Biochemist: An arginine juts from a helix of our target, a VapC-like toxin from Pontimonas, and the starting nanobody surrounds it with polar side chains. Numbering runs sequentially along each chain, without an antibody scheme.

The target is: MRIVVEASVVVEAWINDSPLASQCRDILSSSECCVPDLVFSEVGHVFRTQERLRGVDLTHQFESFTSSPWSEYHVSEYASIAWPLRHDITFYDACYVGLALALEIPLVTLDRKLAGVATRYCEIVIPGE

The starting binder is: QVKLEESGGGLVQAGGSLRLSCAASGSTSGLSDMGWFRQAPGKEREFVADIIFRLGYKYYADSVKGRFTIYRDNYKNTVYLQMNSLKPEDTAVYYCNAHEDSTNTEYWGQGTQVTVSS

Computed backbone of the complex, before any changes:
């Protein structure tokens, strides 16, 4: 099964120890995970914030994340599909939704606001639901 | 310069609720996240909750997960902490924290006391 993975799912899977985090890891390990290239910047920003807030070193987690077998896509490759969404959702979110549209596969996210808007464009999976 | 002003602290019985507010003023357009830390007497300051503005992503310490909710007023530079099912262990001074990522600068409020009686 191929899925598009939104940053919130990655963050939960890599830095939290919870039943939800376990469900996120199960979905990721059982799927081919497609991501727009911006996911690395977004997850990196979150990990850096977590280091500051909790006084921890997340170097190992970040290296593990970037070493995982992601199917990466450049936003420029599907920009014509993402760009029309810019007035319905943020363009950052459009990069995920546009990829899901382009590949005709589900978008997996924990962001309920995004999920509520994006259902008109693509199939949505919310881990733990 | 960014100034953070907390409000909403007080005395409440166990099982009760409080809502803390943190208003940011000054040059706030560069803030990347805001959140809450707390410090009980004789203990080190500990993380409570944070919201990252661009992603809307919320984080909670395990000790408060499910009881506390952080949220932002999109029209104001104000972040709220809704604290439900309060326990005596939640008694602390609560500090608002904000971070400006481009300059790696942290801002702290003066703190607001929360006291939970049994």
């Amino acid at each position: 099964m191929r899925i598009v993975v939104e940053a919130s799912v990655v963050v939960e899977a890599w830095i939290n120890d919870s039943p939800l985090a376990s469900q996120c890891r199960d979905i990721l390990s059982s799927s081919e995970c497609c991501v727009p290239d911006l996911v690395f910047s977004e997850v990196g920003h979150v990990f850096r914030t977590q280091e500051r807030l909790r006084g921890v070193d997340l170097t190992h987690q970040f290296e593990s994340f970037t070493s995982s077998p992601w199917s990466e896509y450049h936003v420029s490759e599907y920009a014509s599909i993402a760009w029309p969404l810019r007035h319905d959702i943020t363009f950052y979110d459009a990069c995920y939704v546009g990829l899901a549209l382009a590949l005709e596969i589900p978008l997996v996210t924990l962001d309920r606001k995004l999920a509520g808007v994006a259902t008109r464009y693509c199939e949505i999976v919310i881990p733990g639901e | 310069q960014v100034k953070l002003e907390e409000s909403g602290g007080g005395l409440v019985q166990a099982g009760g609720s409080l809502r803390l507010s943190c208003a940011a003023s000054g040059s706030t357009s560069g803030l990347s996240d805001m959140g809450w830390f707390r410090q009980a007497p004789g203990k080190e300051r500990e993380f409570v909750a944070d919201i990252i503005f661009r992603l809307g992503y919320k984080y909670y310490a395990d000790s408060v997960k499910g009881r506390f909710t952080i949220y932002r007023d999109n029209y104001k530079n104000t972040v709220y902490l809704q604290m439900n099912s309060l326990k005596p262990e939640d008694t602390a001074v609560y500090y608002c924290n904000a971070h400006e990522d481009s300059t790696n600068t942290e801002y702290w409020g003066q703190g607001t006391q929360v006291t939970v009686s049994s």

Structural biologist: That is target Arg52, which forms salt bridges with binder Asp33 and Glu106. Next door, target Leu53 rests against the binder's framework residues Phe37 and Phe47. All these structures and outcomes are computed predictions, with no experimental check. Each step edits the best design so far, the parent.

Biochemist: In the binder's CDR2 loop, Arg54 pairs with target Glu42 and lies against Tyr92, while Tyr59 touches target Gln50. Is the binder improved by Arg54Trp with Tyr59Lys?

Structural biologist: It appears not; predicted binding worsens sharply. The variant has no reliable placement on the target, so I cannot blame either edit individually.

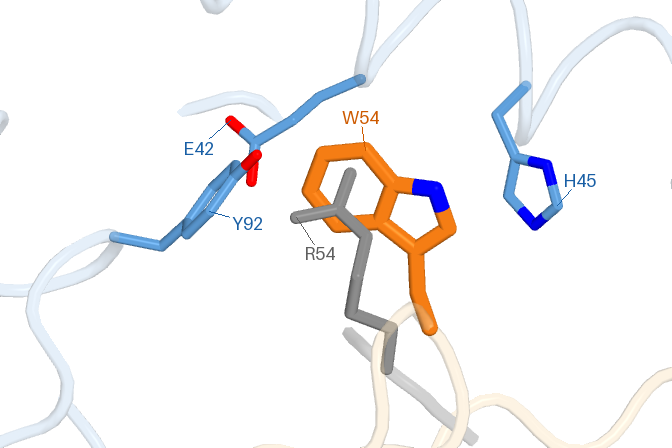
Arg54Trp near target Glu42, His45 and Tyr92, with the old side chain gray, the new one orange and target residues blue. In every panel, a dashed line is a polar contact in that particular model; the description keeps to bonds found in a majority of the models.

Biochemist: Binder Tyr57 covers target Val11 and Val46, and Asn104 in CDR3 grazes target Arg48. Which better describes Tyr57Val with Asn104Asp: stronger than the parent, or weaker?

Structural biologist: Weaker, by prediction, and its position is uncertain. Valine may be too short to reach that hydrophobic patch, though the other edit could contribute.

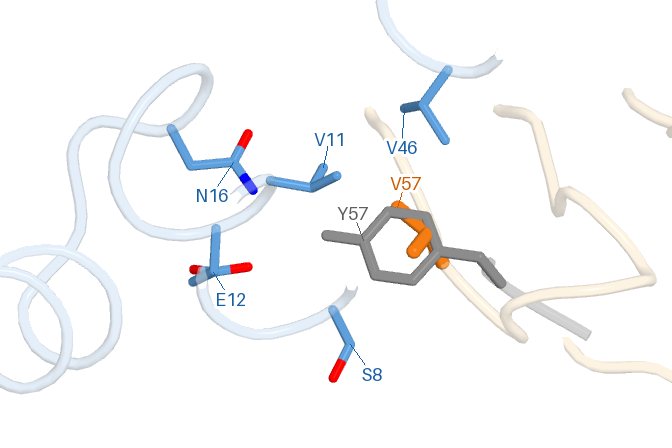
Tyr57Val with target Val11, Val46 and nearby residues.

Biochemist: Binder Asp101 touches target His45 and forms a salt bridge with Arg48. Would Asp101Phe, together with Tyr57Thr at the valine patch, be a gain or a loss?

Structural biologist: A large predicted loss. No trustworthy pose emerges. Giving up both a charge pair and the tyrosine's packing is a plausible cause.

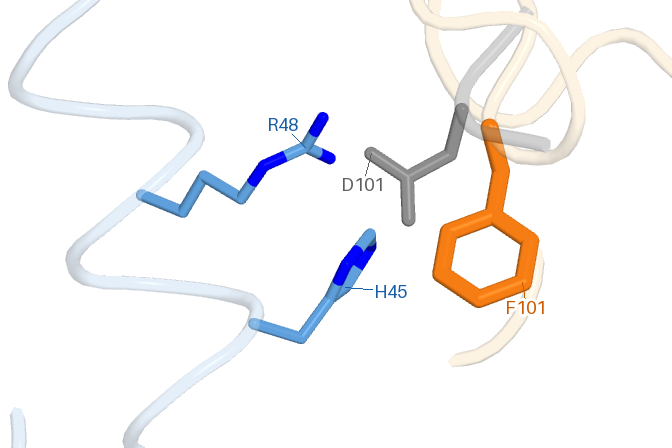
Asp101Phe, laid onto the parent's pose, beside target His45 and Arg48.

Biochemist: Arg54Met alone removes the binder's charge next to target Glu42 and Tyr92. Does it bind worse than the parent?

Structural biologist: No, it is predicted to bind about the same, so the parent stays. Methionine settles against target His45, which loses its contact with binder Asp101. The salt bridge to Glu42 seems dispensable.

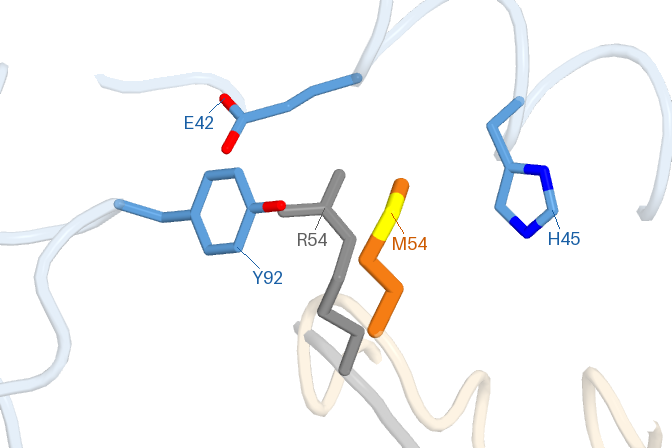
Arg54Met among target Glu42, His45 and Tyr92.

Biochemist: Binder Ser32, in CDR1, only brushes target His45. Should Ser32Asp be considered a gain-of-binding variant?

Structural biologist: No, the prediction is neutral, and the edit is not kept. The aspartate finds no lasting partner. Binder Tyr57 shifts from target Val11 to Glu6 and Ala7, binder Lys65 pairs with target Glu12, and binder Asp101 leaves His45, apparently with no net benefit.

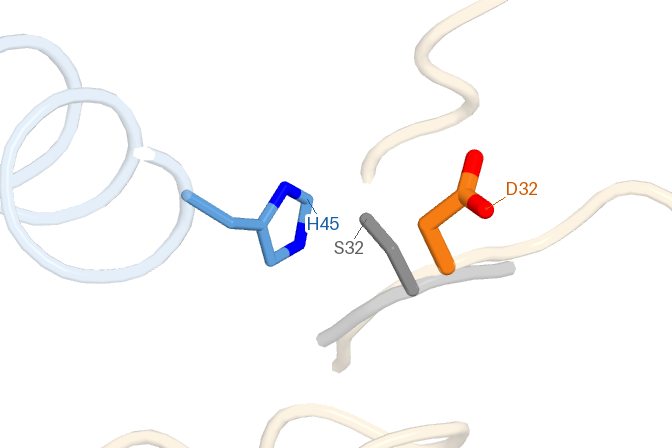
Ser32Asp beside target His45.

Biochemist: Binder Tyr59 leans on target Gln50. Is the binder improved by Tyr59Ala?

Structural biologist: It appears so, by a large predicted margin, and this becomes the parent. Alanine only skims target Gln50 and Arg54, but the backbone of binder Tyr60 now hydrogen-bonds to that target arginine. Binder Ile52 and Leu55 also reach target His45, while Asp101 loses it. I infer that the ring keeps the surfaces from seating closely.

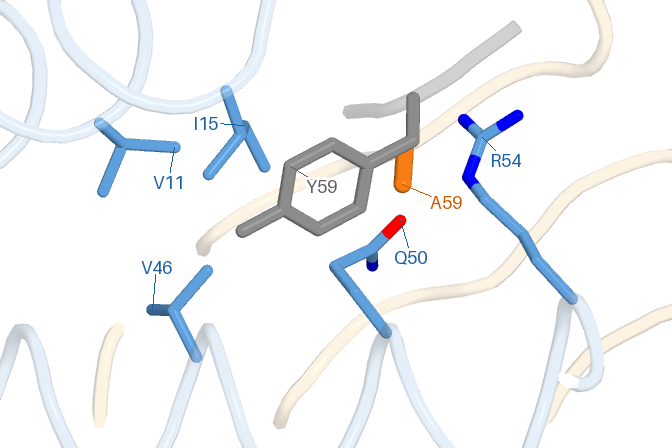
Tyr59Ala with target Gln50, Arg54 and neighbouring residues.

Biochemist: The binder's own Arg54 now rests on target Tyr92, and its Tyr57 on target Val11 and Val46. Is Arg54Ile with Tyr57Ala stronger than the parent, or weaker?

Structural biologist: Weaker, as modelled. Isoleucine keeps the Tyr92 contact and binder Lys65 pairs with target Glu12, but alanine loses Val11 and hardly reaches Val46. Uncovering the valines is the likelier cost, although this step does not isolate it.

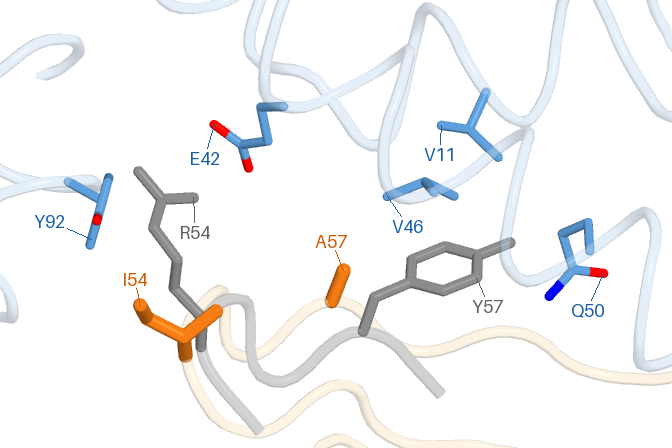
Tyr57Ala and Arg54Ile with target Val11, Glu42, Val46, Gln50 and Tyr92.

Biochemist: Would Arg54Ala alone, trimming the binder side chain that lies on target Tyr92, be a gain or a loss?

Structural biologist: Neither, in the prediction, and the parent stands. Alanine makes no consistent contact, and binder Lys65 again pairs with target Glu12. As with methionine, the result suggests that this arginine adds little.

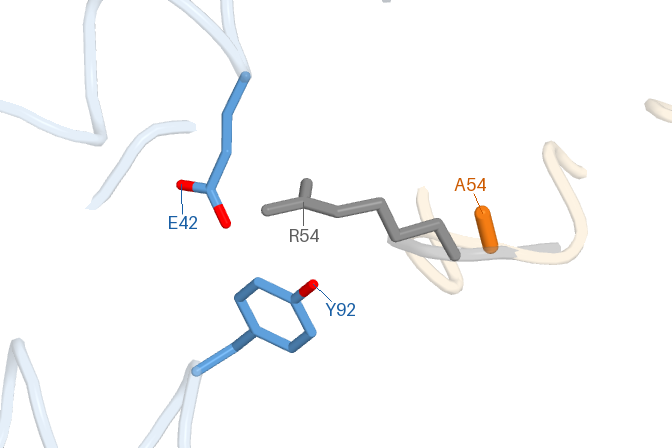
Arg54Ala near target Glu42 and Tyr92.

Biochemist: In CDR3, binder His99 lies against target Arg52, and Asp101 pairs with target Arg48. Is binding worse after His99Glu with Asp101Ala?

Structural biologist: No, it is predicted to be better, and both edits enter the parent. Glu99 still lies against Arg52 and forms salt bridges with both arginines. Ala101 just grazes target His45 and Arg48, and binder Leu55 loses His45. One acid serving two positive charges may explain the gain, but neither edit is tested alone.

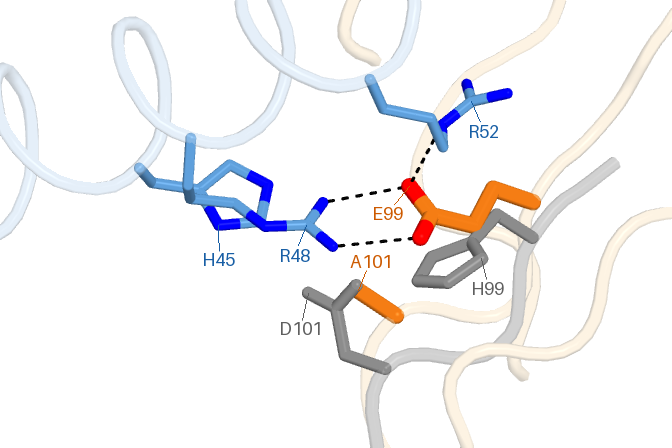
His99Glu and Asp101Ala with target His45, Arg48 and Arg52.

Biochemist: Binder Ala59 makes only glancing contact with target Gln50 and Arg54. Should Ala59His count as a gain-of-binding variant?

Structural biologist: No, it loses a great deal of predicted binding. Histidine presses against both residues and hydrogen-bonds to them, so the contacts alone do not explain the loss. Taken with tyrosine, it suggests that bulk here costs more than the contacts repay.

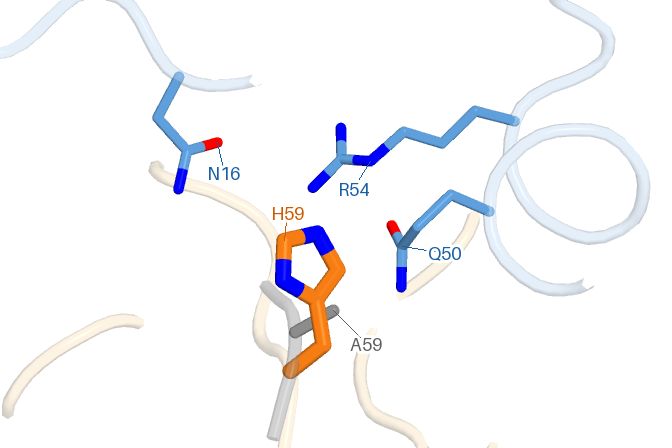
Ala59His near target Asn16, Gln50 and Arg54.

Biochemist: Binder Ser32 still brushes target His45. Is the binder improved by Ser32Lys?

Structural biologist: It appears not; computed binding falls steeply. The lysine sits close to target Arg48, and binder Ile52 loses its contact with His45. Repulsion between like charges is the likely reason, which fits aspartate being tolerated here.

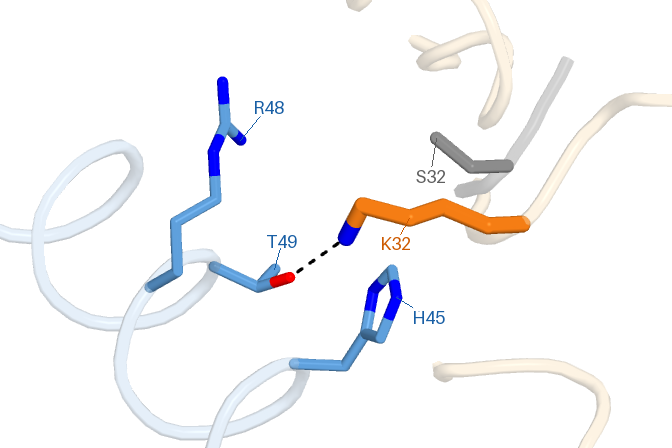
Ser32Lys with target His45, Arg48 and Thr49.

Biochemist: Binder Asp50 touches target Leu53, and Tyr57 spans the two target valines. Which describes Asp50Trp with Tyr57His: a stronger binder than the parent, or a weaker one?

Structural biologist: A weaker one, by prediction. Tryptophan spreads over target Thr49, Arg52 and Leu53, while histidine keeps Val46 but loses Val11. Binder Asp33 trades its salt bridge with Arg52 for a hydrogen bond to target His45. Either lost contact could outweigh the added packing.

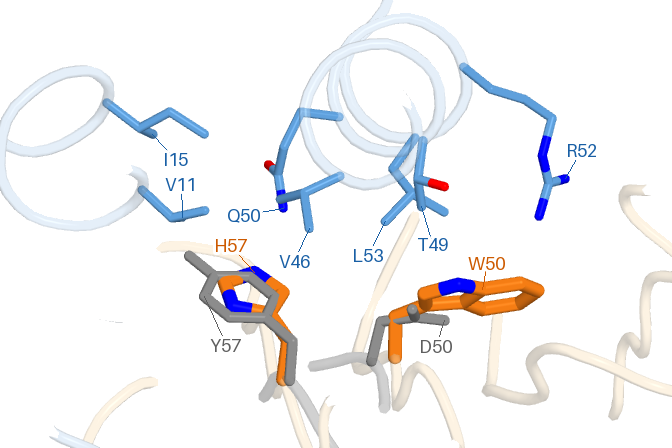
Tyr57His and Asp50Trp with target residues including Val11, Val46, Thr49, Arg52 and Leu53.

Biochemist: Binder Leu55 sits against target Glu42. Would Leu55Phe be a gain or a loss?

Structural biologist: A predicted loss. The ring touches both Glu42 and target His45, but binder Arg54 loses the salt bridge to Glu42 that it has in this parent. Since that arginine seems dispensable, the contacts explain little; the ring may simply fit less well than leucine.

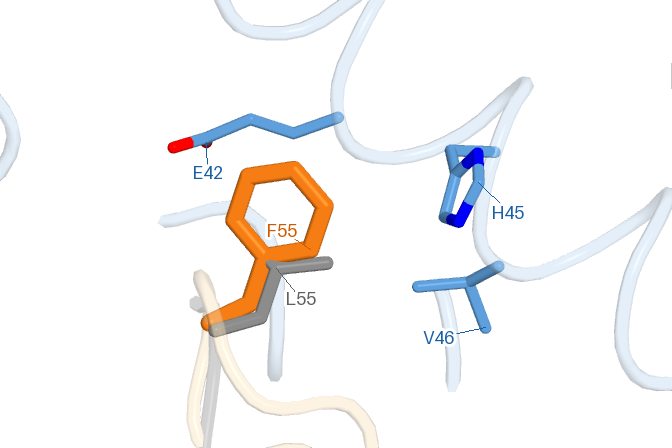
Leu55Phe beside target Glu42, His45 and Val46.

Biochemist: Take binder Ser32, at the edge of target His45, and Leu55, against target Glu42. Is binding worse after Ser32Gln with Leu55Asn?

Structural biologist: Yes, it is modelled as worse. Glutamine makes fuller contact with His45, but asparagine scarcely reaches target Glu42 and Val46. Losing leucine's nonpolar packing could be responsible, though the two effects cannot be separated.

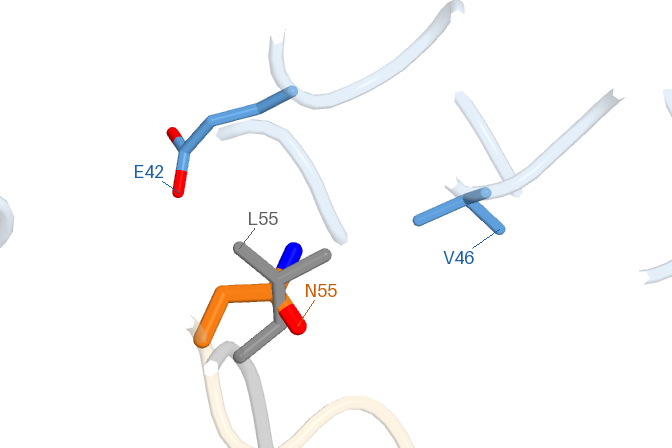
Leu55Asn near target Glu42 and Val46.

Biochemist: Leu55His with Tyr57Leu changes the binder residues facing target Glu42 and the valine patch. Should that be considered a gain-of-binding variant?

Structural biologist: No, predicted binding drops heavily, with no dependable pose to inspect. It fits the idea that this stretch of CDR2 needs particular shapes, without showing which edit matters more.

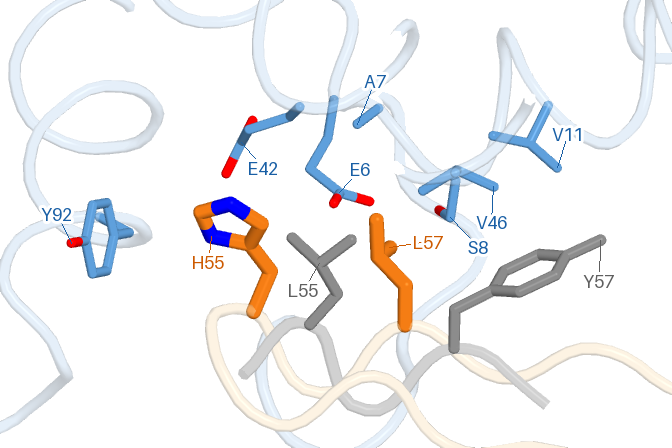
Tyr57Leu and Leu55His with target residues including Val11, Glu42, Val46 and Tyr92.

Biochemist: Binder Asp50 meets target Leu53, and binder Ile52 lies across target His45, Val46 and Thr49. Is the binder improved by Asp50Leu with Ile52Leu?

Structural biologist: It appears not; expected binding is far worse. The leucines keep those contacts, and Leu50 adds Thr49. However, binder Phe47 loses target Arg54, and binder Asn97 loses its hydrogen bond to target Arg52. The new shapes may disturb their neighbours even while packing well locally.

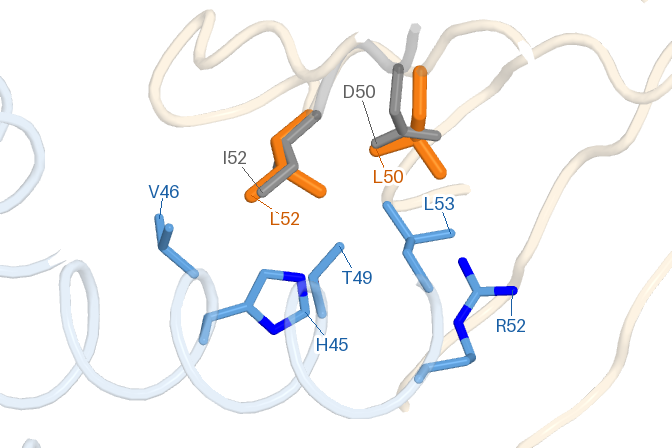
Ile52Leu and Asp50Leu with target His45, Val46, Thr49, Arg52 and Leu53.

Biochemist: Asp50Glu keeps the binder's charge beside target Leu53 and adds a methylene. Is that variant stronger than the parent, or weaker?

Structural biologist: Much weaker, by prediction, and it cannot be placed with confidence. Every replacement tried here is larger than aspartate, so I suspect that space is tight.

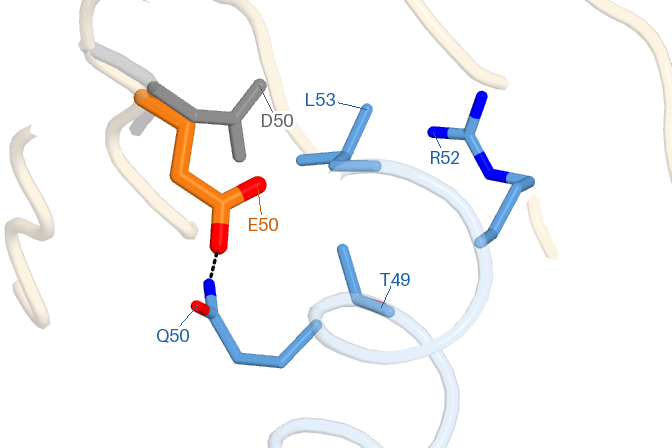
Asp50Glu near target Thr49, Gln50, Arg52 and Leu53.

Biochemist: Binder Arg54 contacts target Glu42 and Tyr92, while binder Glu106 lies against target Arg52 in a salt bridge. Would Arg54Ala with Glu106Leu be a gain or a loss?

Structural biologist: A loss, as computed. Alanine has no steady partner, and leucine touches Arg52 without pairing with its charge. Because Arg54Ala alone is neutral in an earlier parent, the missing Glu106 salt bridge is the probable cause.

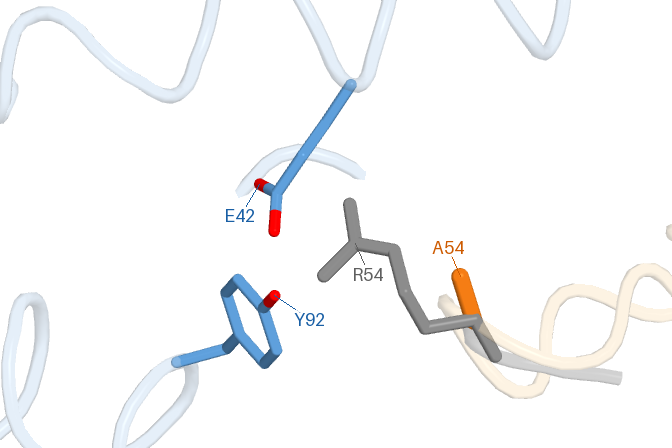
Arg54Ala with target Glu42 and Tyr92.

Biochemist: Which design comes out best overall?

Structural biologist: The one carrying Tyr59Ala, His99Glu and Asp101Ala. It is predicted to bind far better than the start, although confidence in its interface is only moderate.

Its sequence is: QVKLEESGGGLVQAGGSLRLSCAASGSTSGLSDMGWFRQAPGKEREFVADIIFRLGYKAYADSVKGRFTIYRDNYKNTVYLQMNSLKPEDTAVYYCNAEEASTNTEYWGQGTQVTVSS

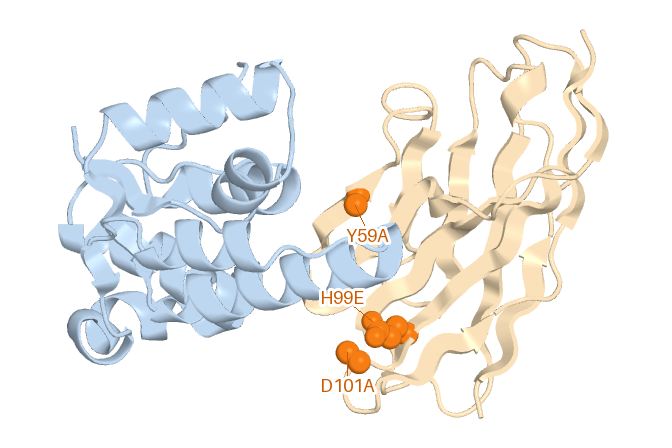
The whole final complex, with the target pale blue, the binder pale orange and side chains that differ from the start as orange spheres.

Biochemist: So what does this target want from a binder?

Structural biologist: The predictions favor acids around target Arg48 and Arg52: binder Glu99 reaching both, with Asp33, Glu106 and a hydrogen bond from Asn97 holding Arg52. They also favor nonpolar cover along the helices, with binder Phe37 and Phe47 on target Leu53, Ile52 on target His45, Val46 and Thr49, Leu55 against target Glu42, and Tyr57 over target Val11 and Val46. Support for Tyr57 and Ile52 comes from paired edits, and that for Asp33, Asn97 and the phenylalanines from contacts alone.

On the binder, they prefer a small residue at 59, which seems to let the Tyr60 backbone reach target Arg54, and the short aspartate at 50. Binder position 54 tolerates methionine or alanine. They argue against positive charge at 32, extra bulk at 50 or 59, and an aromatic ring at 55, even when the larger side chain touches more of the target.